# Designing a minibinder against Pseudoxanthomonas DsbD

The target is the thiol:disulfide interchange protein DsbD from Pseudoxanthomonas, possibly a single domain of it. The binding site is made of β-strands and neighboring loops, and the binder is a 63-residue miniprotein. Nothing here has been made or tested; all structures and outcomes are computed.

Target sequence: MMWHWKQAVAGLLLGALALATPALAQEEVDLDWQWRAEPVAGAPGEVELVATAPIRQGWIVYASGFDAGDFGPRPAKLVVEAGGEPLQPLRSEGAQSRSDRNFAGEYSYTYFAGQATFRQRVRLDAGARQVRGTLAGQSCREASGLCTLFNAPFAVVP

Starting binder: MSEHDYAFFDAKDKNGNEVAIMIPAFDENGKELTKEEVKERLRKKLDSGEFDDGKEDMLKKLQ

A model of the two together, with the target as the first chain:
């Protein structure tokens, strides 16, 4: 007698809880970074690190090498922590340009939609088995103004 | 006026994650917010309890 009654009560409670889930609390902001090292023609001690990630519809990832001021978006940066030394600034492949405005004036930036692609030239340390570091940046869902700063660790086999 | 016009402020959420607070650059009537109006909207966001630190440092940047 108690068996059937308990199961009916549990079923109703589970159904009611499913209706109370806030959508914003479940939004995923993590990027799925894929890494590779490409050889540099004519430079056997160097590689180019390539990072790619798909970007959800309605989201953007800010590119690198822009300065949008104290009250604008953050450019991406790449820090090499072990295995080599960065050559040249972090590059953004296929980024789009935009200018926007706030109380501090006009600011300009570059960004990705659909897919992000970053490239970093590196001189390898002798005998290095990996290049390790962090890609840091900012992504936003444009419709809600939700922005997340990300710090993505990497370890790439040259 | 654009749907991408924002002022950006660094913050930490209650879990310690780094986030950005975005304040629209224009009000609902299309008037550009002044520095003081941005500061007031930022203060209201910080007072929501969603963020852990940086309140005075962020408001100080708007001095």
């Amino acid at each position: 007698m108690m068996w059937h009654w308990k199961q009916a009560v549990a079923g109703l409670l589970l159904g009611a809880l499913a209706l109370a889930t806030p959508a914003l609390a479940q939004e995923e902001v993590d990027l799925d970074w894929q890494w590779r090292a490409e050889p540099v023609a004519g430079a056997p001690g160097e590689v180019e690190l390539v990072a790619t990630a798909p970007i959800r519809q309605g989201w953007i990832v800010y590119a690198s090498g822009f300065d949008a001021g104290d009250f604008g978006p953050r450019p991406a940066k790449l820090v090499v922590e072990a295995g080599g030394e960065p050559l040249q600034p972090l590059r953004s492949e296929g980024a789009q340009s935009r200018s926007d405005r706030n109380f501090a004036g006009e600011y300009s930036y570059t960004y990705f939609a659909g897919q992000a692609t970053f490239r970093q030239r590196v001189r390898l340390d002798a005998g290095a088995r990996q290049v390790r570091g962090t890609l840091a940046g900012q992504s936003c869902r444009e419709a809600s103004g939700l922005c997340t700063l990300f710090n993505a660790p990497f370890a790439v086999v040259p | 006026m654009s749907e991408h016009d924002y002022a950006f402020f660094d913050a930490k959420d209650k879990n310690g994650n780094e986030v950005a607070i975005m304040i629209p650059a224009f009000d609902e009537n299309g008037k550009e917010l002044t520095k003081e109006e941005v500061k007031e909207r930022l203060r209201k966001k910080l007072d929501s309890g969603e963020f852990d630190d940086g309140k005075e440092d962020m408001l100080k940047k708007l001095q």

The starting binder lays its first strand along target loops 71–74 and 101–103, and its second strand against target Cys147. Each candidate adds binder mutations to the current lead, initially this starting design, and is compared with it. Residues numbered above 63 always belong to the target.

## The strands and their flanking loops

With F8Y and E32Y, predicted affinity decreases. Phe8, on the first strand, lies against target Tyr62, the Phe71–Pro73 loop, Gln138 and Cys147. Tyrosine hydrogen-bonds to Tyr62 and reaches Tyr107 but loses Gln138 and Cys147, so its hydroxyl may shift the ring. At loop position 32, packing replaces a salt bridge to Arg101.

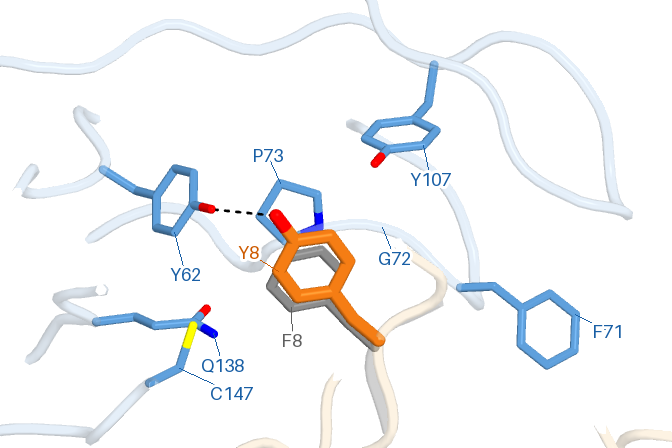
F8Y beside target Tyr62, Phe71, Tyr107 and Cys147, with the old side chain gray, the new one orange and target residues blue. The close-ups each come from a single predicted structure, whose polar contacts are dashed; some don't hold up in repeat predictions, and the text doesn't count them.

The pair A25S and G54F is computed to be favorable and becomes the current lead. Loop residue Ser25 keeps alanine's contact with Asn102 and adds a hydrogen bond to the Arg101 backbone, while Phe54, in another loop, has no consistent target contact. Elsewhere, binder Phe9 gains Phe103 and binder Glu18 pairs with Arg74. The new hydrogen bond plausibly helps, though neither mutation is tried alone.

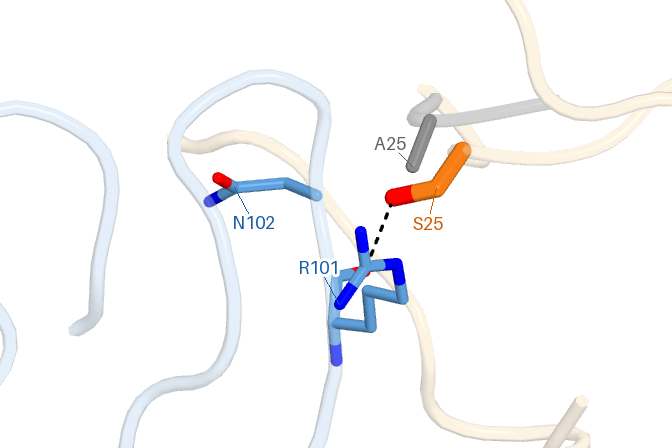
A25S beside target Arg101 and Asn102.

A candidate with F9I and V19I underperforms in silico. Phe9, on the first strand, touches both Phe71 and Phe103, whereas isoleucine keeps only Phe71, perhaps lacking the reach to span both rings. Position 19, on the second strand, only grazes the target with either side chain.

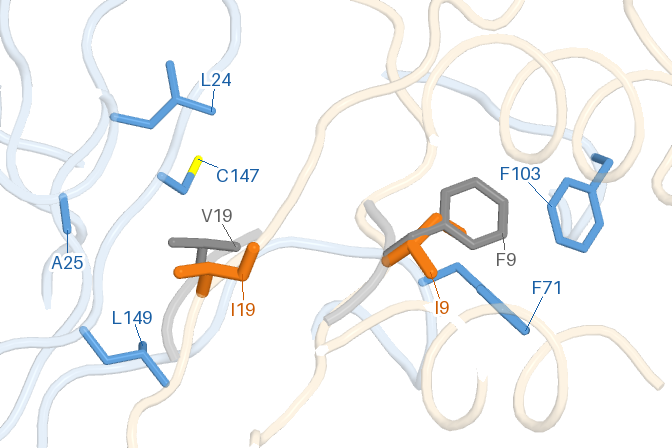
F9I and V19I with target Phe71, Phe103, Cys147 and Leu149.

Combining A20F with F51K makes the binder much less likely to bind, by the model. Ala20 ties the second strand to Cys147 through backbone hydrogen bonding. Phenylalanine rests on Gln138 and Leu149 but loses that pairing, as though its bulk pries the strands apart. Lys51 also gives up the hydrophobic contact that loop residue Phe51 makes with Leu146.

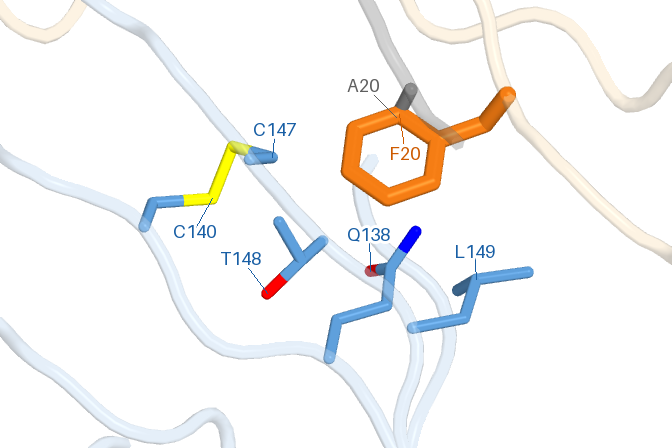
A20F among target Gln138, Cys147 and Leu149.

Predicted affinity decreases sharply with M22H and E50I. Met22, on the second strand, lies against Cys140, Gly145 and Cys147 and pairs with the Gly145 backbone. Histidine still hydrogen-bonds to Gly145 but loses Cys140; a rigid polar ring may fit the cysteines less well than flexible methionine. Loop position 50 has no lasting target contact either way.

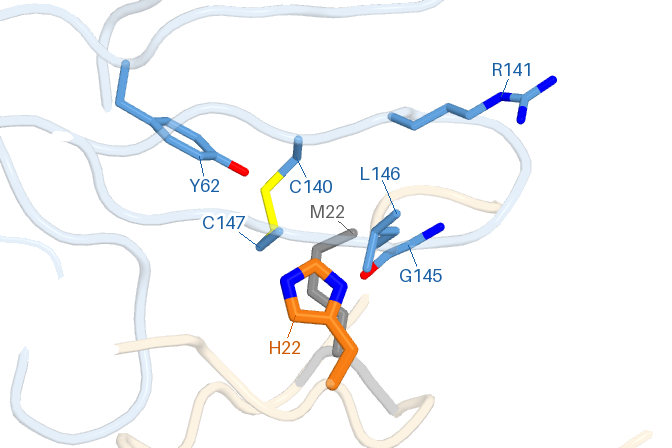
M22H near target Cys140, Gly145 and Cys147.

## The first strand and the Arg101–Phe103 loop

F8T together with F54I is computed to be unfavorable. Threonine preserves the backbone bond to Phe71 and touches Arg74, but loses the ring's packing on target Tyr62, Phe71–Pro73 and Cys147, probably leaving that pocket underfilled. Position 54 remains without a steady contact.

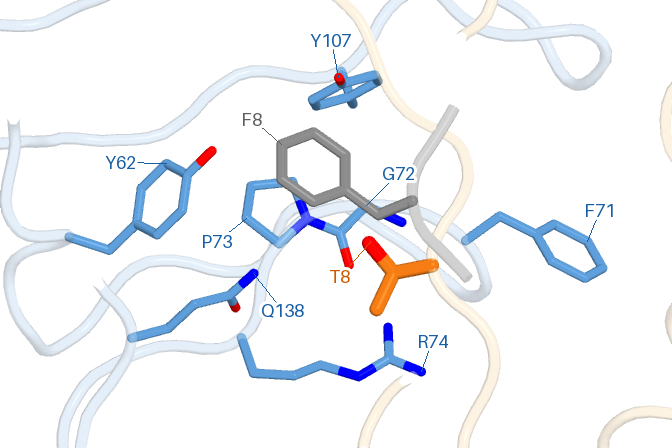
F8T with target Tyr62, Phe71, Pro73 and Arg74.

E32M and K35M leave predicted affinity about the same, and the current lead stays. Met32 trades the Arg101 salt bridge for contact with Asn102 while still lying on Arg101. In the first helix, Met35 rests on Phe103 just as lysine does. The salt bridge may be dispensable, or the two effects may cancel.

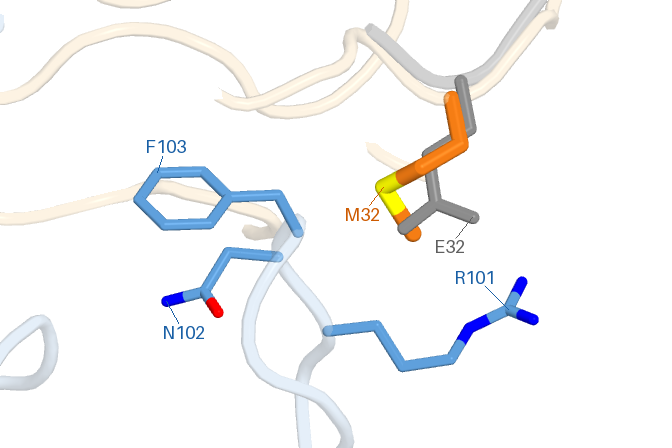
E32M beside target Arg101, Asn102 and Phe103.

The candidate carrying F8K and E32A underperforms badly in silico, with no reliable bound structure. It removes both the Phe8 ring and the glutamate that pairs with Arg101. Since losing that salt bridge is tolerated in the previous candidate, a charge in the largely nonpolar pocket is the likelier problem.

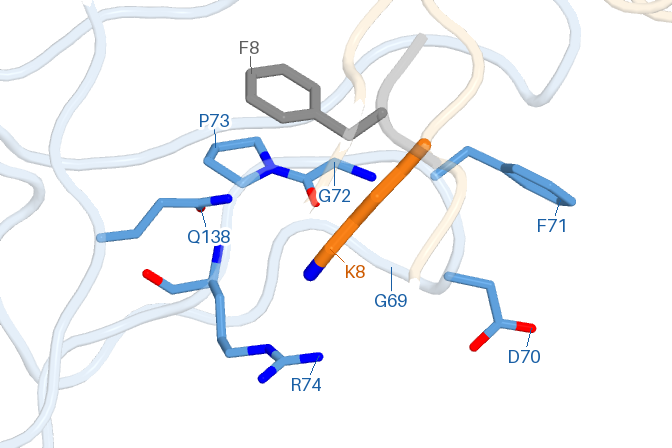
F8K laid onto the current lead's pose, near target Phe71, Pro73 and Arg74.

D5R with K35I is computed to be strongly unfavorable. Asp5, just before the first strand, sits close to the like-charged Asp100 but hydrogen-bonds to the Arg101 backbone. Arginine removes the repulsion and contacts Asp100, yet loses Arg101, and binder Ala7 slips off Asn102. Ile35 still touches Phe103, although β-branched residues suit helices poorly. Either mutation could be responsible.

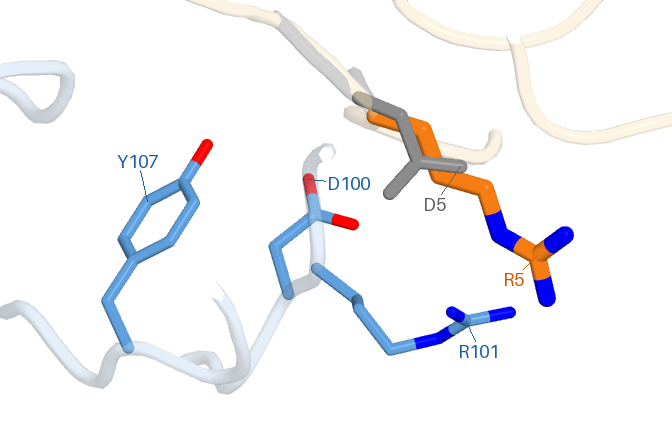
D5R beside target Asp100 and Arg101.

With Y6W and F8E, the model finds binding far less likely and settles on no trustworthy pose. Tyr6 holds Asn102 and Tyr107 through its backbone, which tryptophan could in principle also do. Burying glutamate in place of the Phe8 ring seems the greater cost.

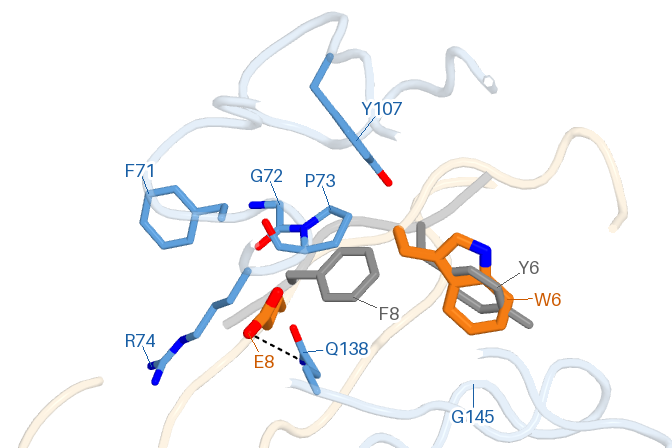
F8E and Y6W with target Phe71, Pro73, Tyr107 and Gln138.

A7H and F26T bring a large decrease in predicted affinity, and the binder's placement becomes uncertain. Ala7, on the first strand, fits against Asn102 and Phe103, where histidine may lack room. Loop residue Phe26 only brushes Arg101, though it could also support the binder's fold.

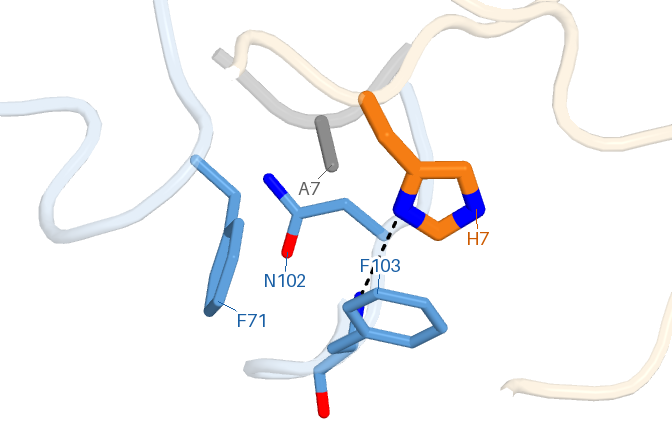
A7H near target Phe71, Asn102 and Phe103.

The D5S and F8S candidate underperforms in silico. Ser5 touches Asp100 but loses aspartate's hold on Arg101. Ser8 retains only the backbone bond to Phe71, and binder Met22 loses its packing on Gly145. As with threonine, a small neutral residue at position 8 appears to allow docking while leaving the pocket empty.

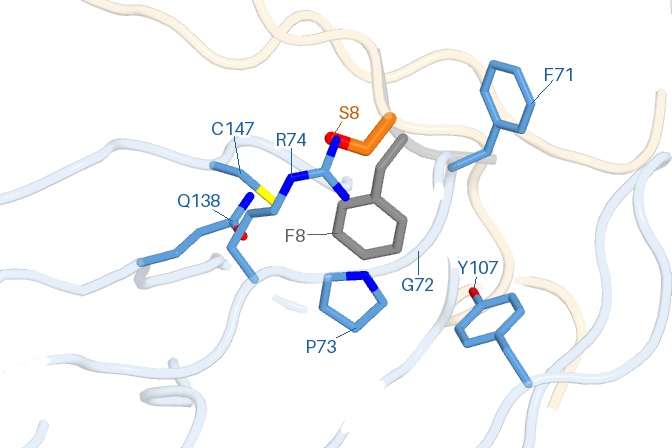
F8S with target Phe71, Pro73 and Cys147.

## The Asp70–Arg74 loop and the strands

Introducing D10R and K35M increases predicted affinity, and both carry forward in the new lead. Asp10, on the first strand, forms a salt bridge with Arg74. Arginine instead lies against Arg74, despite the like charge, and hydrogen-bonds to Gln138 and the backbones of Asp70 and Gly72. Met35 stays on Phe103, and binder Asp5 gains a salt bridge to Arg98. K35M brings no net gain in its earlier pairing, which points to Arg10 without proving its role.

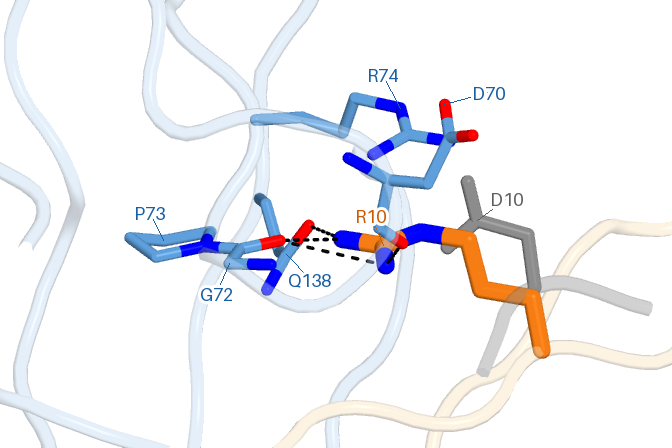
D10R among target Asp70, Gly72, Arg74 and Gln138.

R10S plus M35I is computed to be highly unfavorable. Serine hardly reaches Arg74 and loses arginine's hydrogen bonds, and the salt bridge from binder Asp5 to Arg98 disappears. Ile35 keeps the Phe103 contact. Both candidates containing Ile35 fare much worse, so the loss cannot be assigned to Ser10 alone.

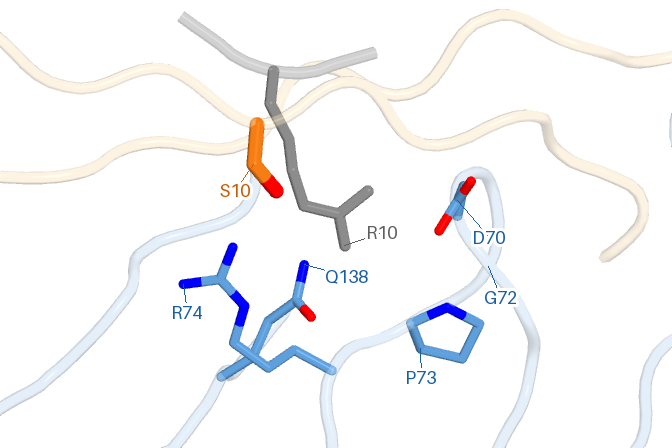
R10S near target Asp70, Gly72 and Arg74.

Y6R and F8L make binding less likely, by the model. Arg6 preserves the backbone bonds to Asn102 and Tyr107. Leu8 keeps the Phe71 backbone bond and touches Gly72 and Pro73, but no longer packs against target Tyr62, Phe71 or Cys147. Hydrophobicity alone seems insufficient without the ring's size and shape.

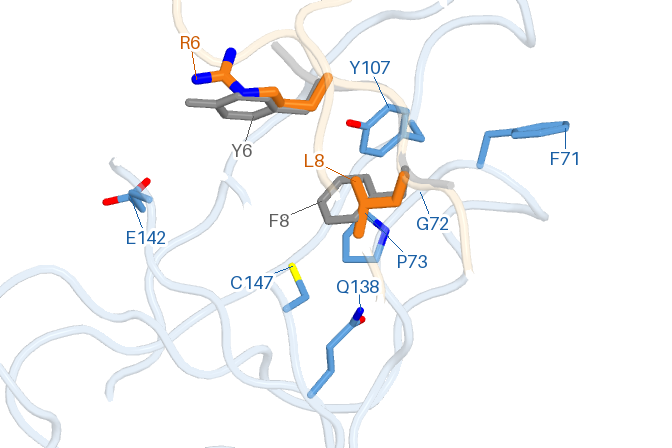
F8L and Y6R with target Phe71, Pro73, Tyr107 and Cys147.

For F8E with F9E, predicted affinity decreases steeply and no dependable complex emerges. Adjacent carboxylates replace the rings that fill the pocket and span Phe71 and Phe103. This probably sacrifices nonpolar packing while adding the cost of stripping water from charged groups.

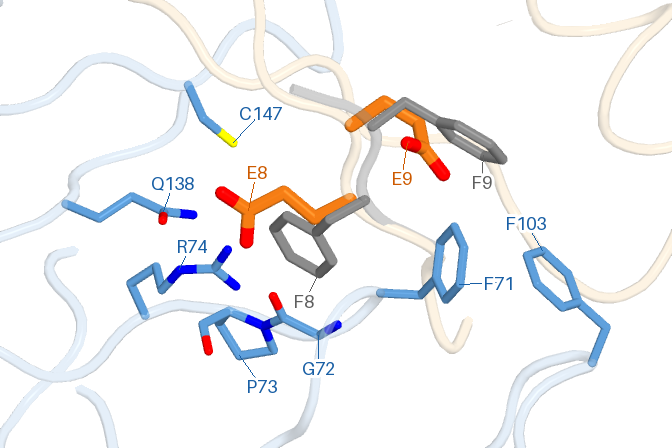
F8E and F9E laid onto the current lead's pose, near target Phe71, Pro73 and Phe103.

A candidate with A7K and E18I greatly underperforms in silico, also without a credible pose. Glu18, on the second strand, only skims Thr148 and Leu149 in the current lead. Lysine, like histidine before it, may be too large for alanine's place against Asn102 and Phe103.

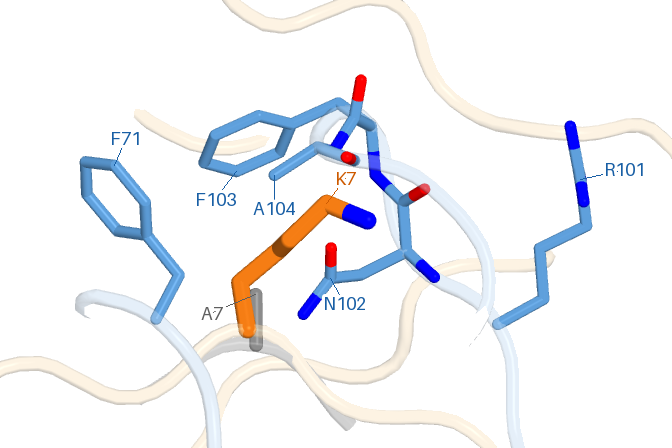
A7K laid onto the current lead's pose, near target Asn102 and Phe103.

## The binder's N-terminus and target Glu142

The combination of S2R and F26M outperforms the current lead in silico and replaces it. Ser2, in the N-terminal loop, contacts only Glu142. Arginine forms a salt bridge with that glutamate, hydrogen-bonds to target Tyr62 and Tyr109, and lies against target Ile60, Arg98 and Tyr111. Its long chain and charged tip suit an aromatic patch with an acid alongside.

Met26 touches Arg101 as phenylalanine does, so Arg2 is the likelier, though unisolated, source of the gain. Binder His4 and Tyr6 add backbone bonds to Arg98 and Asp100, respectively, while binder Arg10 loses its bond to Gln138 and binder Glu32 its salt bridge to Arg101.

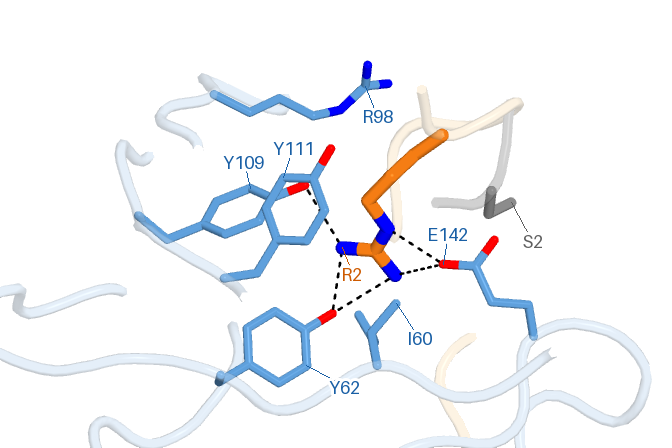
S2R among target Ile60, Tyr62, Arg98, Tyr109, Tyr111 and Glu142.

## The complete interface

This lead is the best design overall, carrying S2R, D10R, A25S, F26M, K35M and G54F. It far outperforms the starting binder in silico, and its interface is predicted with confidence. Binder Phe54 now joins Phe51 against target Leu146.

Final binder: MREHDYAFFRAKDKNGNEVAIMIPSMDENGKELTMEEVKERLRKKLDSGEFDDFKEDMLKKLQ

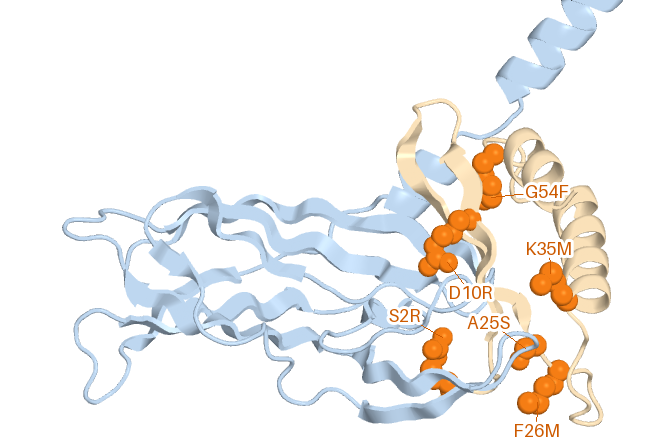
The final complex, with the target pale blue, the binder pale orange and side chains that differ from the start as orange spheres.

## What the target favors

Because mutations come in pairs, preferences at single positions are inferences. The predictions favor phenylalanine at binder position 8, in the pocket formed by target Tyr62, Phe71–Pro73, Cys140 and Cys147. Every candidate replacing it fares worse, especially those placing a charge there. They also favor an aromatic ring at 9 spanning Phe71 and Phe103, flexible methionine at 22 against the cysteines, and a hydrophobic residue at 51 on Leu146. Small side chains are preferred at 7, against Asn102 and Phe103, and at 20, where the backbone pairs with Cys147.

Around this core, the predictions favor arginine at 2 for Glu142 and the nearby tyrosines, and arginine at 10 for the Asp70–Gly72 backbone. Aspartate at 5 and serine at 25 both hydrogen-bond to the Arg101 backbone, and methionine suits Phe103 at 35. They argue against charge at 8 or 9, bulk at 7 or 20, and possibly isoleucine at 35. They also caution against choosing by charge pairing alone: the best design gives up the original salt bridges at 10 and 32, while gaining packing and hydrogen bonds to the target's backbone.